Student: The target is the RNA polymerase sigma-70 factor from Bacteroidota, possibly just one domain of it: MSNNYDMGKIRNGNEVEFRKLVDEHMDYIYITAFRITANEDDARDIVQDTFMKVWEKRKIIKSGNSIKAYISRIAVNKCYDLLRMKRHRYYMEIDNQRAVLNEITGSERADYMLNKNETLSILKTLARELSPRQRIVFTMIEIEELSHDEVSEITGMSKTSIKSNLRHAKVKVEEKIRNYLNQEL

The starting minibinder is: MNLEIILQADLIFLLALFFFPNEDDIEEARKELDDFKKNDLGSDDAGEKLFKIFKKIKESYKKYKKKQ

In silico complex, binder last:
Amino acid sequence: MSNNYDMGKIRNGNEVEFRKLVDEHMDYIYITAFRITANEDDARDIVQDTFMKVWEKRKIIKSGNSIKAYISRIAVNKCYDLLRMKRHRYYMEIDNQRAVLNEITGSERADYMLNKNETLSILKTLARELSPRQRIVFTMIEIEELSHDEVSEITGMSKTSIKSNLRHAKVKVEEKIRNYLNQEL
Amino acid sequence: MNLEIILQADLIFLLALFFFPNEDDIEEARKELDDFKKNDLGSDDAGEKLFKIFKKIKESYKKYKKKQ
């Protein structure tokens, strides 16, 4: 079966076909951006900027390659740029991040599953403890199950750098998850 | 639509990744969660199915703590 959209028409400027491409991939790109940035507003901005870039570059998109991987590459690069920019401005925005973390109130029941706010808070805590590259590599390899080769192509990192960032990320994530379990279990 | 359930599945996998002592159990948890994401995410009982997976992981963790 063909895709829900025709890349030839998109390359030629057909906006209706482009909207089909956006509808097909938008949720996945949003989830990926959210996993990396841990911020809903940033993830929405990344989605918008990503598909604007796909439209801008539409004429050079190769027909033989996975379009999902191509869109993901653009989104991840924008996530990286955002995370690097936030590192430079970290001290100016720290109160906003702490306020989000402090919104977690203990559950009133012995429920077995985290609600949305608790899950978001854990993801935001993990995002703050990892460097931008550590966050990207951990998300793509451990959560999204991309290969080291795929991550290297998307990020431009060497496999050695990917392995090192993954190792350091796993140590930090393990510490946070173990601390969470000791409090809840 | 099911962002909350997807994030909960991600967290449950992270629990398994770091608290199972051997690769076979980690890989079984990964396969269960991948199957859940592929097959059950849109179903009416997705939350109940994910809860069963979480319960298995939680019980396994308690067993490891008891071996102290």
């Amino acid at each position: 079966m063909s895709n829900n959209y025709d890349m030839g028409k998109i390359r030629n400027g057909n906006e209706v076909e482009f909207r089909k491409l956006v509808d097909e991939h938008m949720d996945y790109i949003y989830i990926t951006a959210f996993r990396i940035t841990a911020n809903e507003d940033d993830a929405r901005d990344i989605v918008q900027d990503t598909f604007m870039k796909v439209w801008e570059k539409r004429k050079i998109i190769k027909s033989g390659n996975s379009i999902k991987a191509y869109i993901s590459r653009i989104a991840v690069n924008k996530c990286y740029d955002l995370l690097r920019m936030k590192r430079h401005r970290y001290y100016m925005e720290i109160d906003n991040q702490r306020a989000v973390l402090n919104e977690i109130t203990g559950s009133e029941r012995a429920d077995y599953m985290l609600n949305k706010n608790e899950t978001l808070s854990i993801l935001k805590t993990l995002a703050r403890e990892l460097s931008p590259r550590q966050r990207i590599v951990f998300t793509m390899i451990e959560i999204e199950e991309l290969s080291h080769d795929e991550v290297s192509e998307i990020t431009g990192m060497s496999k050695t750098s990917i392995k090192s960032n993954l190792r350091h990320a796993k140590v930090k994530v393990e510490e946070k998850i173990r601390n969470y379990l000791n409090q809840e279990l | 639509m099911n962002l909350e359930i997807i994030l909960q599945a991600d967290l449950i996998f992270l629990l398994a990744l770091f608290f199972f002592p051997n690769e076979d159990d980690i890989e079984e948890a990964r396969k269960e969660l991948d199957d859940f994401k592929k097959n059950d995410l849109g179903s009416d009982d997705a939350g109940e199915k994910l809860f069963k997976i979480f319960k298995k992981i939680k019980e396994s963790y308690k067993k490891y703590k008891k071996k102290q």

Tutor: All structures and effects on binding here are computational judgements from a model, not measurements.

Student: What does the binder mutant Met1Pro/Leu15Ile/Phe51Gln do?

Tutor: The modelled interface improves. At the binder's tip, Pro1 rests on target Asp27, where methionine had no steady contact. Ile15 in helix 1 keeps leucine's contact with target Leu181. In helix 3, Gln51 gives up target Tyr112 but keeps Met113, and its amide can form a hydrogen bond to the Leu114 backbone. No single mutation can take the credit, and all three carry forward.

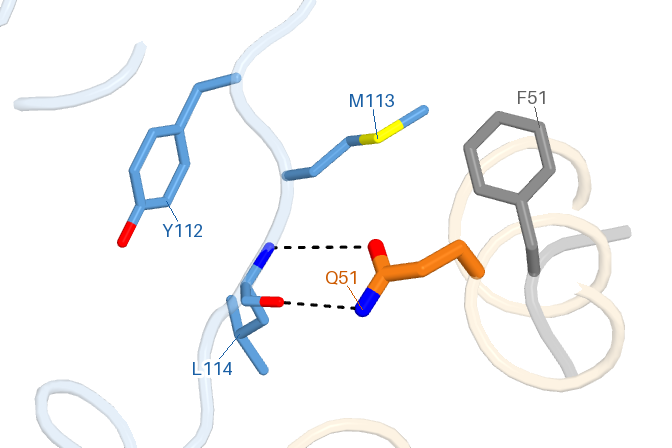
Phe51Gln beside target Tyr112, Met113 and Leu114, with the old side chain gray, the new one orange and target residues blue. Throughout, dashed lines are the polar contacts of just the one model drawn; the text follows the consensus of the predictions, so the two can differ.

Student: What about Leu3Asp, early in helix 1?

Tutor: The predicted effect is neutral. Aspartate still lies against target Tyr30 and adds a hydrogen bond to it, but brings a negative charge near target Glu40. These may cancel, and Leu3 stays.

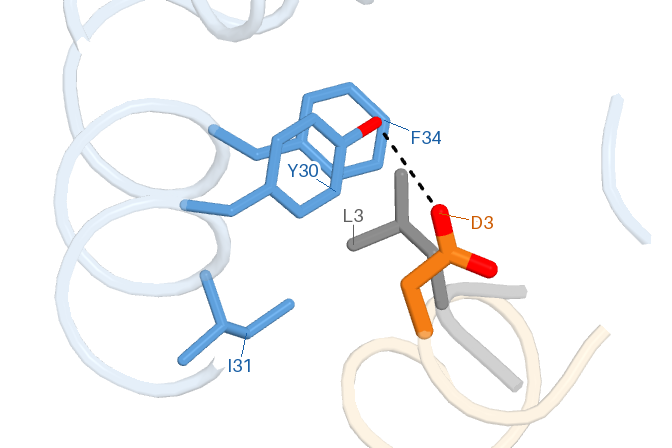
Leu3Asp with target Tyr30, Ile31 and Phe34.

Student: And Leu11Ile/Asp34Ser?

Tutor: The modelled interface is essentially unchanged. Ile11 in helix 1 keeps target Leu114 and Ile122 but loses Thr119. In helix 2, Ser34 replaces a like-charge encounter with target Glu145 by a hydrogen bond. However, binder Arg30 loses its salt bridge to that glutamate, perhaps offsetting the relief. Neither mutation is kept.

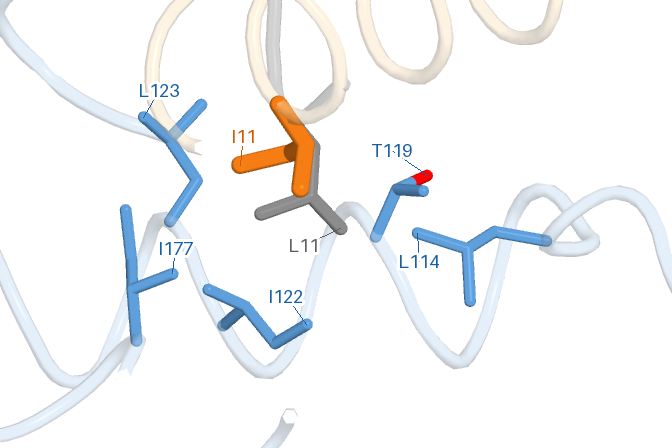
Leu11Ile among target Leu114, Thr119 and Ile122.

Student: How does Phe54Leu in helix 3 fare?

Tutor: It makes no real difference to the prediction. Either side chain touches target Leu114, so the ring seems unnecessary for that contact. The best design so far keeps Phe54.

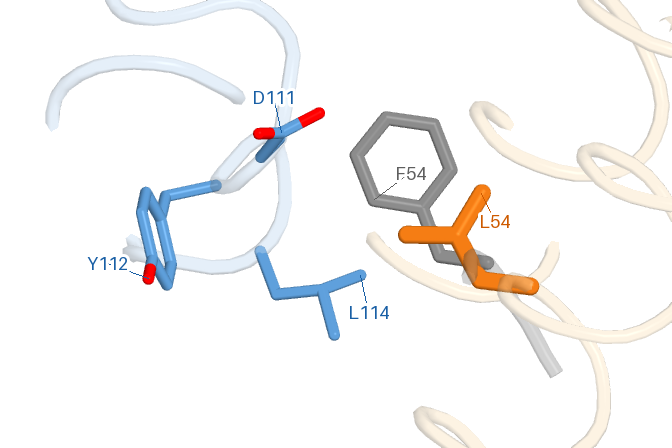
Phe54Leu near target Asp111, Tyr112 and Leu114.

Student: What happens with Leu7Val in helix 1?

Tutor: Its predicted effect is positive. Valine retains target Phe34 and Leu123 and adds Thr119, while binder Leu3 now reaches target Ile31. A shorter hydrophobic side chain may let the helix settle better against this largely nonpolar patch. This mutant becomes the best design so far.

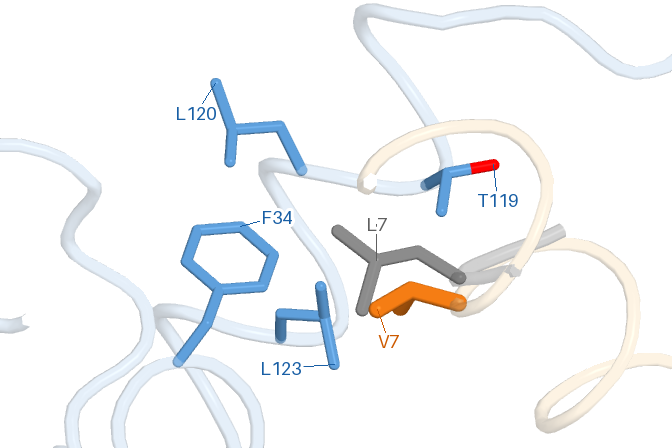
Leu7Val with target Phe34, Thr119 and Leu123.

Student: And Gly47Leu in helix 3?

Tutor: The modelled interface deteriorates. Neither residue makes steady contact with the target, but farther along the helix, binder Tyr61 loses target Leu181 and Leu185. The added bulk might shift helix 3, though local contacts offer no explanation. Gly47 stays.

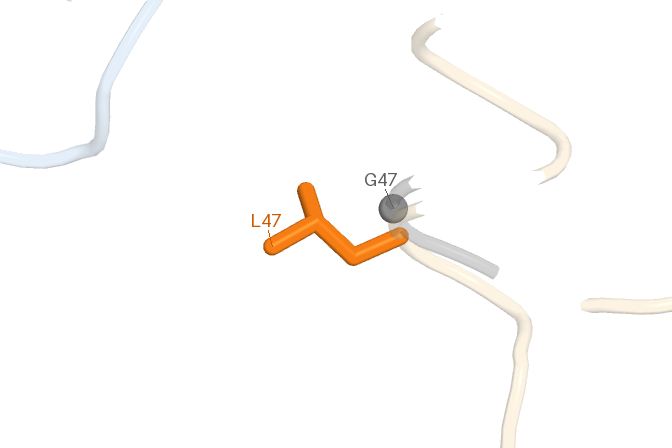
Gly47Leu, with no target residue close enough to draw.

Student: What does Asp10Gln do in helix 1?

Tutor: The predicted effect is strongly negative. Asp10 forms a salt bridge with target Arg35 and touches Ile143; with glutamine, the model cannot place the binder reliably. Glutamine is longer and uncharged, so the charge pair probably anchors the helix. Asp10 is retained.

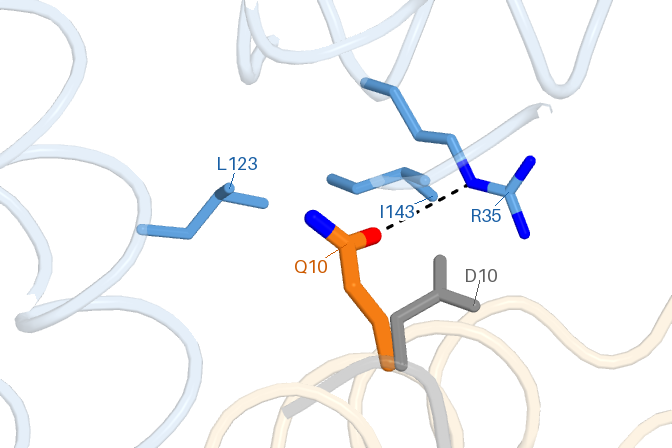
Asp10Gln with target Arg35, Leu123 and Ile143.

Student: What about Glu4Leu/Asp10Gln/Ile15Ser, all in helix 1?

Tutor: The modelled interface deteriorates sharply, again leaving no trustworthy placement. Previously, Glu4 touched target Lys116 and sat near the like-charged Glu40, Asp10 paired with Arg35, and Ile15 lay against Leu181. Asp10Gln alone is enough for such a collapse, so we learn little about the other two mutations. All are dropped.

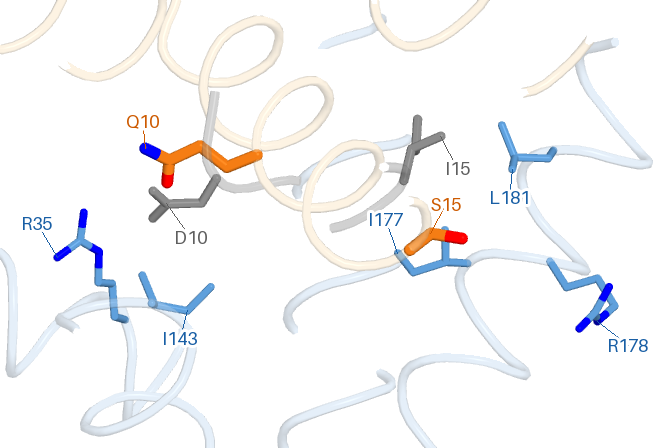
Asp10Gln and Ile15Ser laid onto the earlier design's pose, with target Arg35, Ile143 and Leu181.

Student: How does Leu3Val/Leu50Ile compare?

Tutor: The modelled interface improves, and both mutations join the best design so far. Val3 keeps the target's aromatic Tyr30 and Phe34 while releasing Ile31 and Glu40. Position 50, in helix 3, has no steady target contact before or after. Elsewhere, binder Leu11 gains target Leu114, and Phe18 gains Ile177. Helix 1 may sit more snugly, but the two mutations' effects cannot be separated.

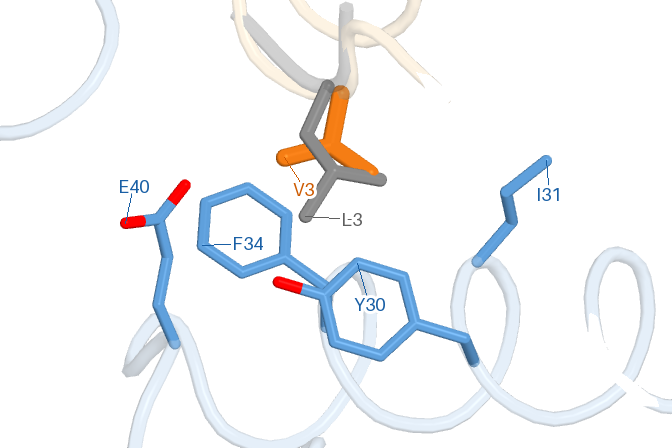
Leu3Val with target Tyr30, Ile31, Phe34 and Glu40.

Student: And Phe19Leu, at the far end of helix 1?

Tutor: Here the predicted effect is negative. Phenylalanine spans target Glu174, Ile177, Arg178 and Leu181, whereas leucine reaches only Arg178 and Leu181. Binder Leu11 and Phe18 also lose Ile177. The broad ring appears necessary to cover this stretch of target helix, so it stays.

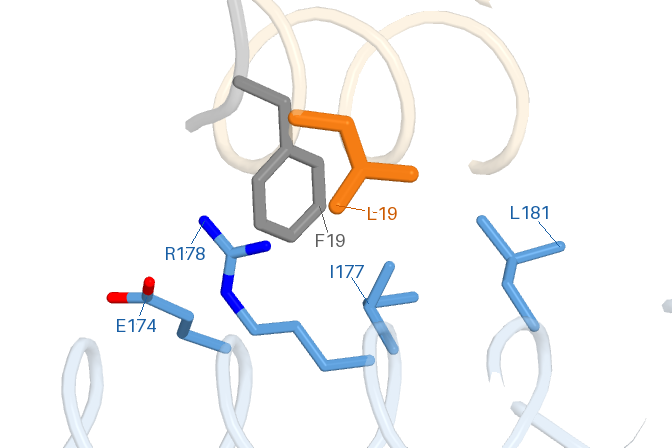
Phe19Leu against target Glu174, Ile177, Arg178 and Leu181.

Student: What comes of Leu11Ile/Phe18Met?

Tutor: The modelled interface holds about level. Ile11 keeps target Ile122 and trades Leu114 and Ile177 for Thr119. Met18, also in helix 1, keeps target Phe138, Val173 and Glu174 but loses Lys170 and Ile177. Flexible, hydrophobic methionine plausibly fills enough of the ring's space. Neither mutation is adopted.

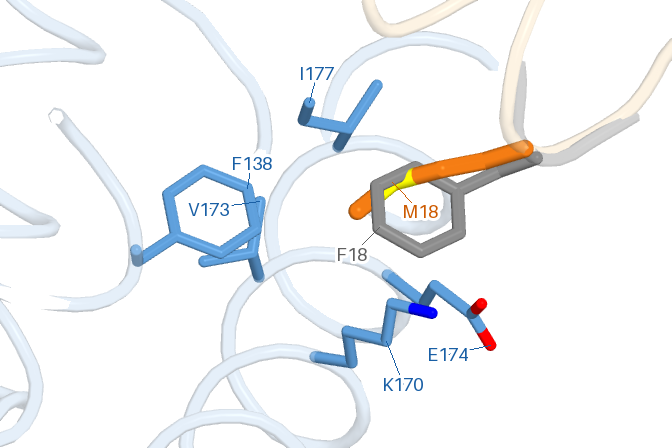
Phe18Met with target Phe138, Lys170, Val173, Glu174 and Ile177.

Student: What about Lys37Tyr in helix 2?

Tutor: The predicted effect is neutral. Lysine puts a positive charge near target Arg35; tyrosine removes it but only grazes that arginine. The repulsion may cost little, or shifts in other contacts may mask the benefit. Lys37 remains.

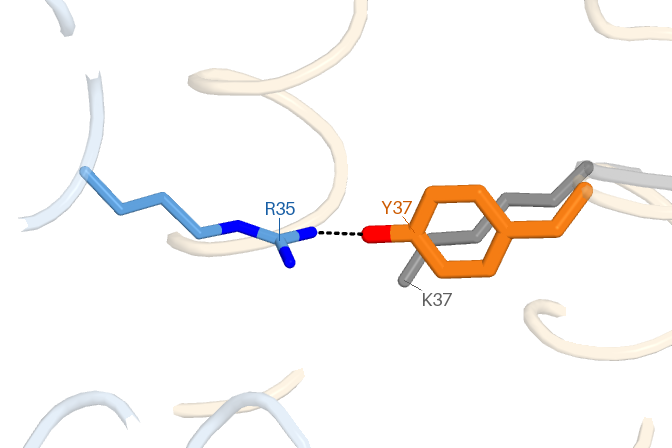
Lys37Tyr beside target Arg35.

Student: What does Phe54Leu do in the present background?

Tutor: This time the modelled interface improves. Phe54 lay against target Met113 and Leu114, while leucine merely brushes Thr119 and Tyr180. Nearby, binder Lys58 now lies against Tyr180 and hydrogen-bonds to it, so the benefit may come from helix 3 repositioning. The same mutation was neutral before positions 3, 7 and 50 changed, which suggests that context matters. It carries forward.

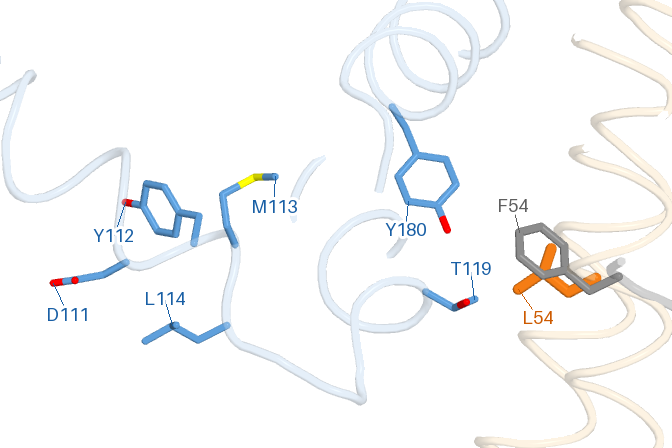
Phe54Leu with target Met113, Leu114, Thr119 and Tyr180.

Student: And Phe18Asp?

Tutor: The predicted effect is heavily negative. The ring sat among target Phe138, Lys170, Val173 and Glu174; aspartate holds none of them, and the binder shifts, with Leu11 and Leu14 losing target Ile177. A short, charged group likely suits this partly hydrophobic site poorly, whereas methionine was tolerated alongside Leu11Ile. Phe18 stays.

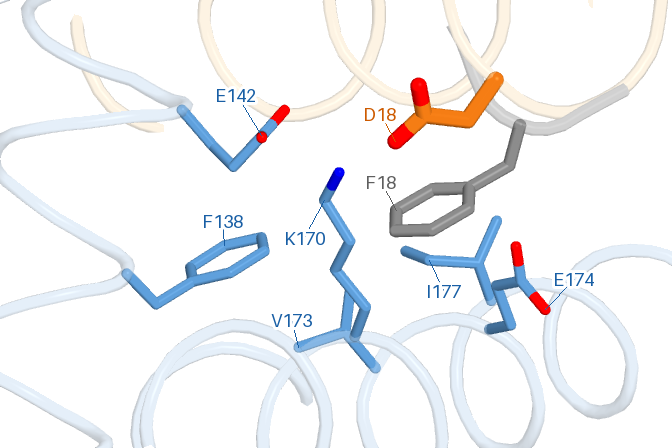
Phe18Asp with target Phe138, Lys170, Val173 and Glu174.

Student: How does Arg30Ser in helix 2 fare?

Tutor: The modelled interface deteriorates. Arginine forms a salt bridge with Glu145 in a target loop, while short, neutral serine makes no lasting contact. Losing that pair is the likely cause, and Arg30 is kept.

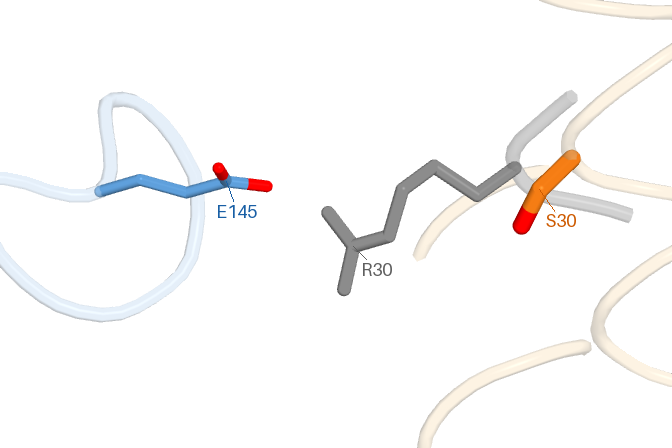
Arg30Ser near target Glu145.

Student: What about Ile15Phe?

Tutor: It has a large negative predicted effect. Phenylalanine still touches target Leu181, but binder Leu11 loses Ile177, Lys58 loses Tyr180, and Asp34 comes near the target's like-charged Glu145. The ring may be too bulky here, displacing the surrounding contacts. Ile15 stays.

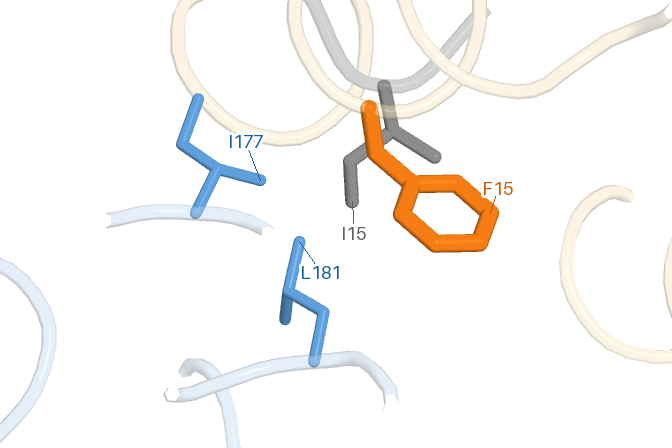
Ile15Phe with target Ile177 and Leu181.

Student: Which design is best overall?

Tutor: The one carrying Met1Pro/Leu3Val/Leu7Val/Leu15Ile/Leu50Ile/Phe51Gln/Phe54Leu. Its interface is confidently modelled and predicted to be far better than the starting one: PNVEIIVQADLIFLIALFFFPNEDDIEEARKELDDFKKNDLGSDDAGEKIQKILKKIKESYKKYKKKQ

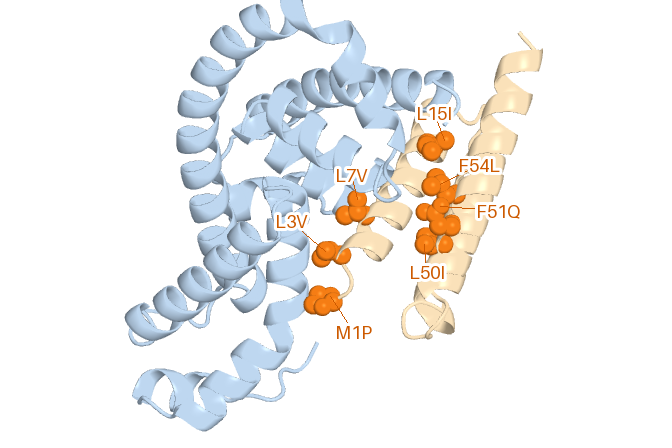
The whole final complex, with the target pale blue, the binder pale orange and side chains that differ from the start as orange spheres.

Student: So what does this target want from a binder?

Tutor: The predictions favor a hydrophobic face on helix 1, sized to each site. Compact valine suits binder position 7, against target Phe34 and Leu123, and fits position 3 beside Tyr30. Leu11 and Leu14 cover target Ile177, and position 15 wants a moderate aliphatic side chain against Leu181. Position 18 needs hydrophobic bulk by target Phe138 and Val173, and position 19 prefers phenylalanine over leucine.

They also favor two charge pairs: binder Asp10 with target Arg35, and binder Arg30 with target Glu145. On helix 3, leucine at 54 accompanies Lys58 bonding to target Tyr180, while binder Tyr61 and Lys65 bond to target Asn182, though these contacts are not tested directly.

The changes to avoid, by these predictions, are removing either charge pair, putting aspartate at 18, shrinking the side chain at 19, and adding bulk at 15 or 47.